# Reshaping an antibody Fv against a DUF3606 protein

The target is a DUF3606 domain-containing protein from Sphaerotilaceae.

Target sequence: MTPDIPPPAPDETIDVHDDAALQRWAEHFGVTPSQIEEAVQAAGPQVRDVQSHLLDQGASAGAG

Starting Fv, numbered sequentially along each chain: VH: DVQLVESGGGLVQPGGSLRLSCTVSGISVSSGPMTWVRQAPGKGLEYIGYINTGGGTNYADSVKGRFTISKDTSKNTVYLQMNSLRAEDTAVYYCARLELGDNALGLWGQGTLVTVSS VL: DIQMTQSPSTLSASVGDRVTITCQSSQNITGPMVLSWYQQKPGKAPKLLIYWASYLQSGVPSRFSGSGSGTEFTLTISSLQPDDFATYYCAGLDLFGFWTFGQGTKLEIK

Every structure and binding effect described here is computed, not measured.

## Heavy-chain loops and light-chain partners

What follows from changing heavy-chain Leu100 to Ser, light-chain Pro32 to Leu and light-chain Ala53 to Thr? The starting design has no reliable pose from which to read contacts. This mutant scores about level with it and is set aside. Leu32 meets target Phe29, Gln51 and Leu54, while Ser100 and Thr53 only graze the target.

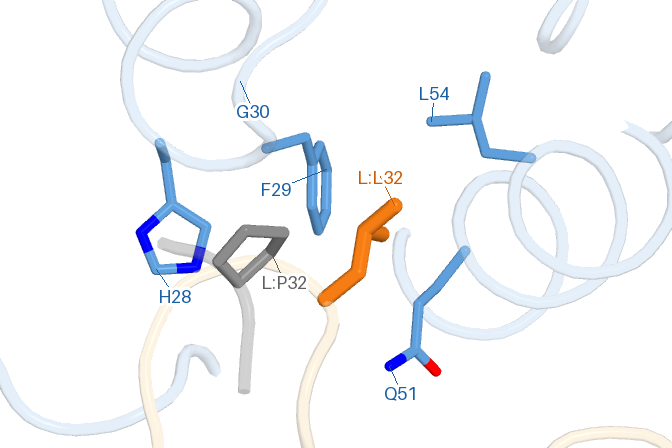
Light-chain Pro32 to Leu near target Phe29, Gln51 and Leu54, with the old side chain gray, the new one orange and target residues blue. Dashes in these pictures mark polar contacts in a single prediction; the description keeps to bonds found in a majority of the models.

How do heavy-chain Gly56 to Asp and Leu100 to Phe fare? Again, the old contacts are unknown. The mutant is superior by the score and becomes the current lead. Phe100 rests against target Ser52 and Asp56, whereas heavy-chain Asp56 makes no lasting contact. The ring may help seat the loop on the helix, though neither replacement is tested alone.

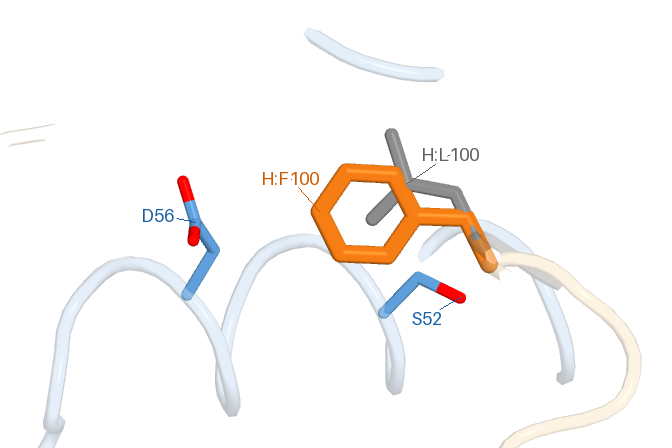
Heavy-chain Leu100 to Phe beside target Ser52 and Asp56.

What about heavy-chain Thr53 to Ala with light-chain Phe96 to Tyr? Thr53 hydrogen-bonds to target Asp56 through backbone and side chain, and Phe96 skims target Gly58 and Ala59. The predicted effect is negative, and no dependable pose emerges. Alanine lacks the hydroxyl that suits a carboxylate, a plausible cause.

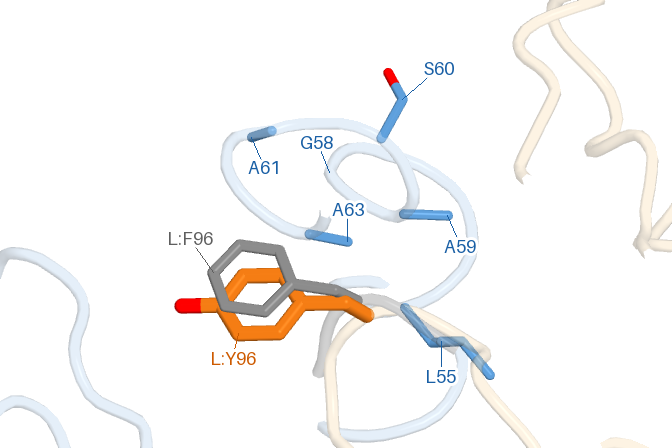
Light-chain Phe96 to Tyr near target Leu55, Gly58 and Ala59.

What if light-chain Phe96 to Tyr accompanies light-chain Pro32 to Trp? Pro32 lies against target His28 and Phe29, its backbone bonded to Gln51, while Phe96 sits at the fringe. The score is essentially unchanged, so the current lead stays. Trp32 keeps only the Phe29 contact, and Tyr96 meets target Gly58 and Ala61. Tyr96 seems tolerable, which casts suspicion on Ala53 in the previous mutant.

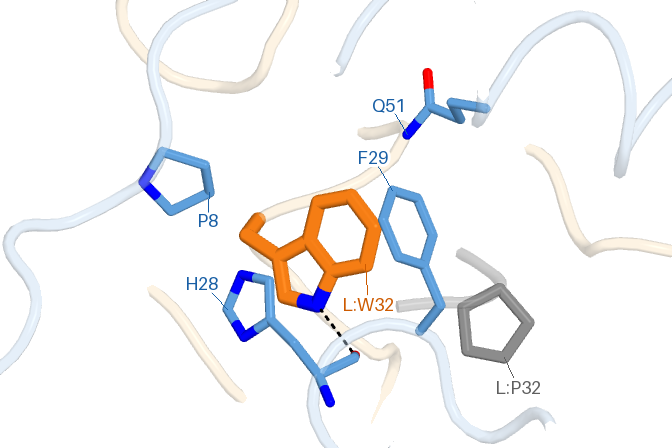
Light-chain Pro32 to Trp near target His28, Phe29 and Gln51, with the old binder laid onto the new pose.

Where do heavy-chain Thr53 to Tyr and Gly101 to Glu take the design? Thr53 holds target Asp56, and the Gly101 backbone bonds to target Ser52. The pair is computed to be strongly unfavorable, leaving the pose unresolved. Both replacements probably crowd places where the backbone approaches the helix closely.

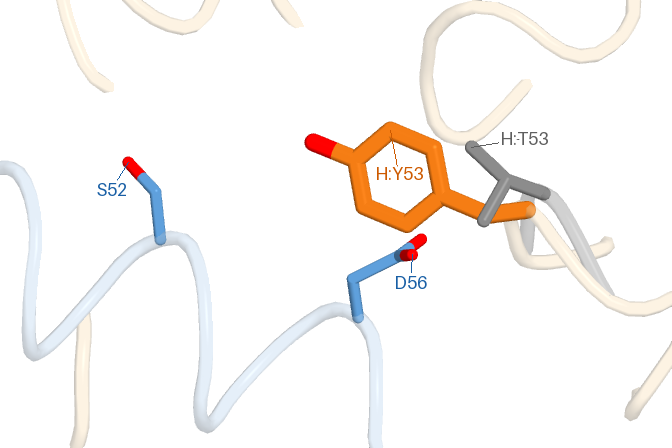
Heavy-chain Thr53 to Tyr near target Ser52 and Asp56, with the mutant laid onto the earlier pose.

What comes of heavy-chain Asn52 to Asp, heavy-chain Phe100 to Tyr and light-chain Leu93 to Phe? Asn52 bonds to the backbone of target Asp56, Phe100 covers target Ser52 and Asp56, and Leu93 touches target Leu55. This mutant is far inferior by the score and has no trustworthy pose. Asp52 may be at fault, since it cannot donate a hydrogen bond and brings negative charge near another aspartate.

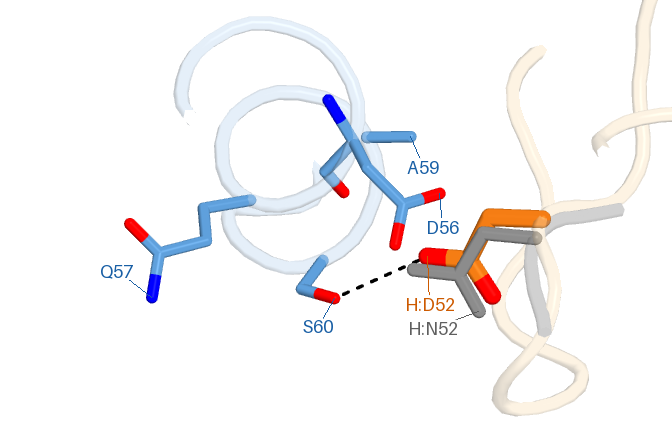
Heavy-chain Asn52 to Asp near target Asp56, Gln57, Ala59 and Ser60.

## The third heavy-chain loop at position 103

How does heavy-chain Asn103 to Arg work with light-chain Ile29 to Gly? Asn103 hydrogen-bonds to target Gln51 and Ser52 and touches Leu55, while Ile29 has no stable target contact. The predicted effect is strongly negative, with no settled pose. Arginine may be too long here or repelled by target Arg48, and glycine may loosen the light-chain loop.

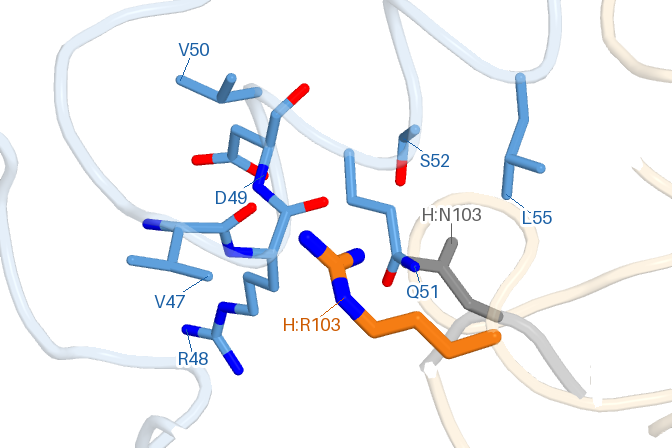
Heavy-chain Asn103 to Arg near target Arg48, Gln51, Ser52 and Leu55, with the mutant laid onto the earlier pose.

And heavy-chain Asn103 to Leu with light-chain Ile29 to Val? The same polar bonds to target Gln51 and Ser52 are at stake, with Ile29 off the interface. The mutant is computed to be highly favorable and becomes the current lead. Leu103 nestles against Gln51 and Ser52, heavy-chain Tyr50 gains contact with target Leu55, and Val29 stays clear. Covering this polar patch with a nonpolar side chain may be worth more than hydrogen bonds that compete with water.

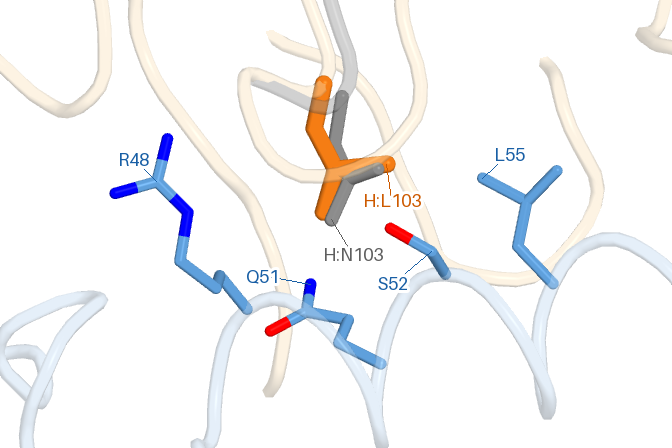
Heavy-chain Asn103 to Leu among target Arg48, Gln51, Ser52 and Leu55.

## The first light-chain loop and the heavy-chain contacts

What happens with light-chain Val29 to Ile, Gly31 to Tyr and Met33 to Leu? Gly31 only brushes target His28, and the other two make no persistent contact. The predicted effect is positive, and all three are carried forward. Tyr31 fits against target Pro8, Trp25, His28 and Val47, hydrogen-bonding to Glu12 and the Ala9 backbone. Ile29 and Leu33 graze the target's N-terminal loop, where light-chain Asn28 now reaches Ile5 and light-chain Trp52 reaches Pro8 and Ala9. Tyr31 likely contributes most, by bridging that loop and the helices.

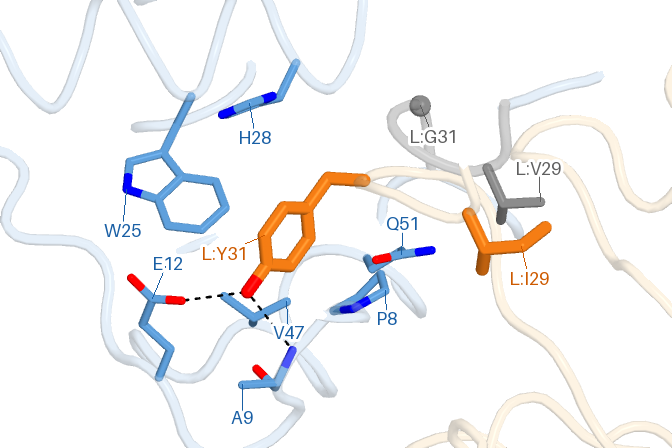
Light-chain Gly31 to Tyr and Val29 to Ile near target Pro8, Ala9, Glu12, Trp25, His28 and Val47.

What is the effect of heavy-chain Gly101 to Leu with light-chain Tyr31 to Ile and Asp94 to Glu? The Gly101 backbone bonds to target Arg48 and Ser52, Tyr31 bridges loop and helices, and Asp94 skims target Leu55. By the score the mutant is much inferior, and its pose is uncertain. Isoleucine offers neither ring nor hydroxyl, and leucine may obstruct the close backbone approach.

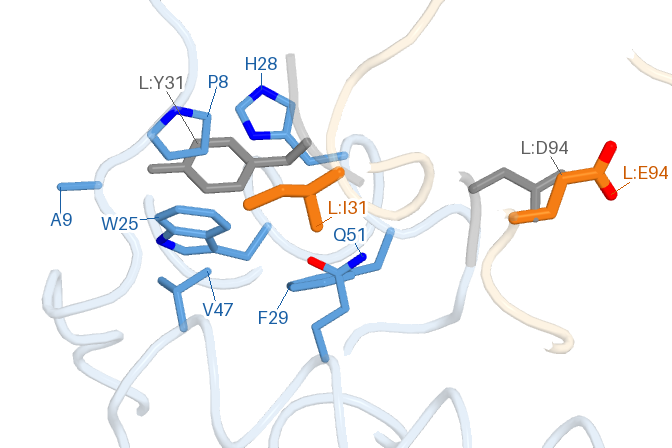
Light-chain Tyr31 to Ile and Asp94 to Glu, with target Pro8, Trp25, His28, Phe29 and Val47.

How does heavy-chain Asp56 to Arg combine with light-chain Tyr31 to Phe? Heavy-chain Asp56 lightly touches target Ala59 and Ser60, while Tyr31 bonds to target Ala9 and Glu12. The combination is computed to be markedly unfavorable. Arg56 grazes target Gln57, and Phe31 still meets target Pro8, Trp25 and His28 but forms neither bond. Contacts with target Ile5 and Leu55 also thin out. The hydroxyl may anchor the target loop, although the charge reversal could share the blame.

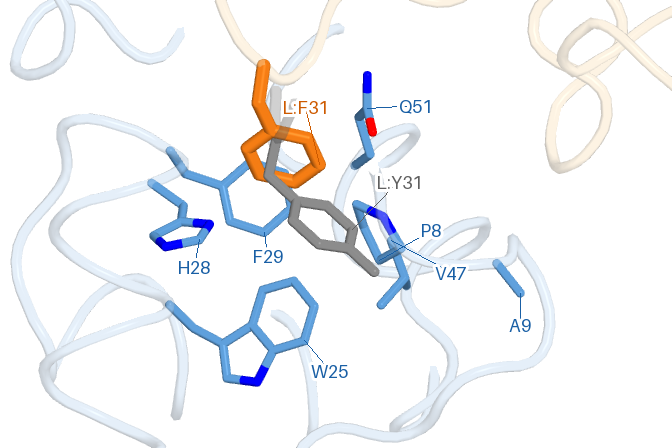
Light-chain Tyr31 to Phe among target Pro8, Ala9, Trp25, His28 and Phe29.

What do heavy-chain Asp56 to Ser and Leu103 to Asn do? The aspartate sits at the interface edge, and Leu103 covers target Gln51 and Ser52. The score marks this mutant as far inferior. Ser56 touches target Ser60, and Asn103 bonds to target Ser52 and the Arg48 backbone. However, heavy-chain Gly101 loses its bond to Arg48, and heavy-chain Asp102 its salt bridge there. This supports leucine at 103, without isolating it.

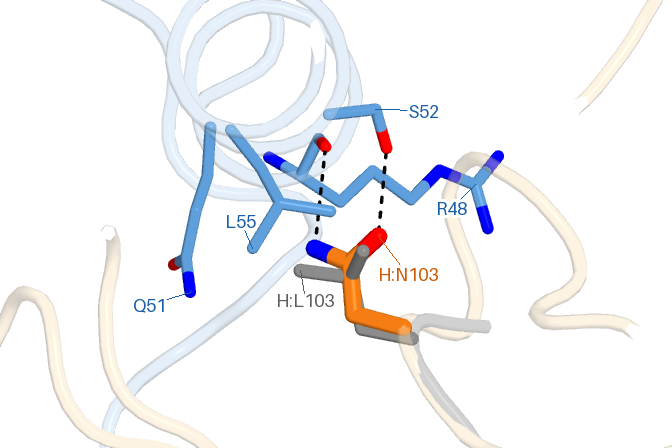
Heavy-chain Leu103 to Asn near target Arg48, Gln51, Ser52 and Leu55.

What results from heavy-chain Tyr50 to Lys with light-chain Thr30 to Glu and Leu33 to Thr? Tyr50 leans on target Leu55, Thr30 brushes target Ile5 and Pro8, and Leu33 brushes Pro8. A large negative effect is predicted, with no credible pose. Each replacement adds charge or polarity beside nonpolar target residues, probably a poor match.

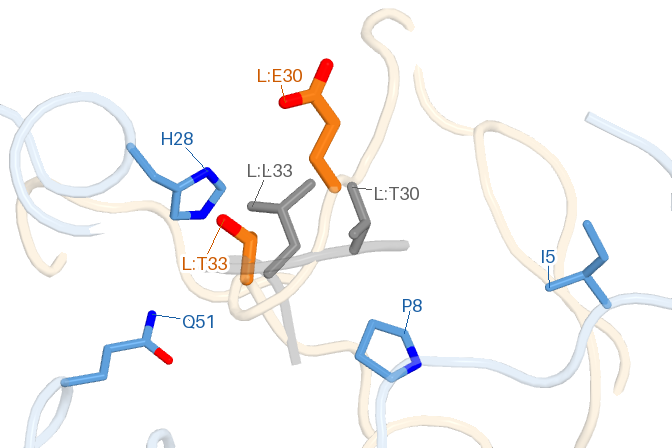
Light-chain Thr30 to Glu and Leu33 to Thr near target Ile5 and Pro8.

How about heavy-chain Asp102 to Glu with light-chain Pro32 to Lys and Tyr55 to Val? Asp102 forms a salt bridge with target Arg48, Pro32 contacts target Phe29 and Gln51, and Tyr55 rests on target Pro10. The mutant is computed to be very unfavorable and cannot be placed with confidence. Leu and Trp at 32 appeared in mutants that held level, so lysine's charge is one suspect, alongside a lengthened salt bridge and a lost ring.

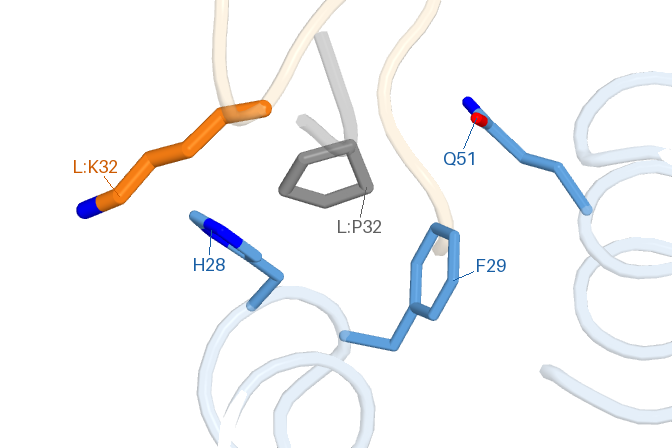
Light-chain Pro32 to Lys near target His28, Phe29 and Gln51, with the mutant laid onto the earlier pose.

What do light-chain Thr30 to Asp and Leu33 to Arg bring? Both old residues touch target Pro8 only lightly, and Thr30 also skims Ile5. The mutant is greatly inferior by the score. Asp30 grazes target Pro7, and Arg33 finds no steady partner. Light-chain Tyr31 loses its bond to target Ala9 and light-chain Asn28 leaves Ile5, suggesting that charges here disturb how the loop presents its neighbors.

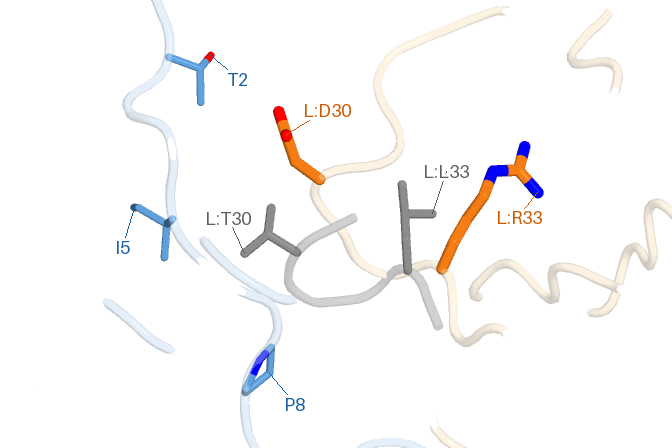
Light-chain Thr30 to Asp and Leu33 to Arg near target Thr2, Ile5 and Pro8.

What if heavy-chain Gly101 to Pro joins light-chain Tyr31 to Phe? Gly101 bonds to target Arg48 and Ser52, and Tyr31 to target Ala9 and Glu12. The predicted effect is sharply negative. Pro101 touches target Arg48 and Asp49 but has no backbone NH to donate. Phe31 keeps the ring contacts without the hydrogen bonds, and light-chain Trp52 leaves target Pro8 and Ala9. Packing apparently cannot make up for these bonds.

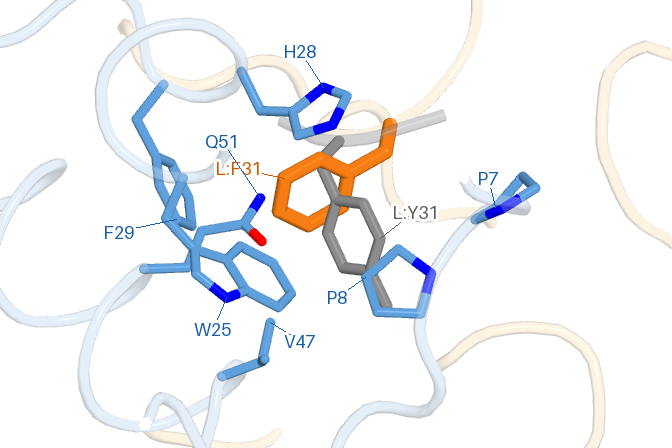
Light-chain Tyr31 to Phe among target Pro8, Trp25, His28, Phe29 and Val47.

## The whole interface

The best design carries heavy-chain Asp56, Phe100 and Leu103 and light-chain Tyr31 and Leu33, with light-chain Ile29 restored. It is far superior to the start by the score, and its modelled interface is moderately confident.

Its sequence: VH: DVQLVESGGGLVQPGGSLRLSCTVSGISVSSGPMTWVRQAPGKGLEYIGYINTGGDTNYADSVKGRFTISKDTSKNTVYLQMNSLRAEDTAVYYCARLEFGDLALGLWGQGTLVTVSS VL: DIQMTQSPSTLSASVGDRVTITCQSSQNITYPLVLSWYQQKPGKAPKLLIYWASYLQSGVPSRFSGSGSGTEFTLTISSLQPDDFATYYCAGLDLFGFWTFGQGTKLEIK

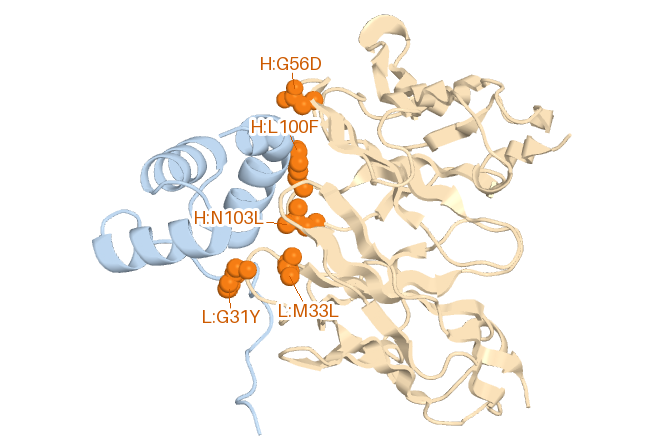
The final complex, with the target pale blue, the binder pale orange and side chains that differ from the start as orange spheres.

Along the target helix from Arg48 to Asp56, the predictions favor heavy-chain Phe100 and Leu103 for packing, Gly101 for close backbone bonding, Asp102 opposite Arg48, and the small hydrogen-bond donors Asn52 and Thr53 at target Asp56. Target Leu55 is met by ring and aliphatic side chains: heavy-chain Tyr50 and light-chain Leu93 and Leu95.

Between the target's N-terminal loop and its helices, they favor light-chain Tyr31 with both ring and hydroxyl, a nonpolar light-chain residue 32 beside target Phe29, and light-chain Trp52 and Tyr55 against the target prolines.

Although always tested in combination, the changes the predictions disfavor are replacing heavy-chain Gly101 or Thr53, putting Asn or Arg at heavy-chain 103, removing the light-chain Tyr31 hydroxyl, and adding charge at light-chain 30, 32 or 33.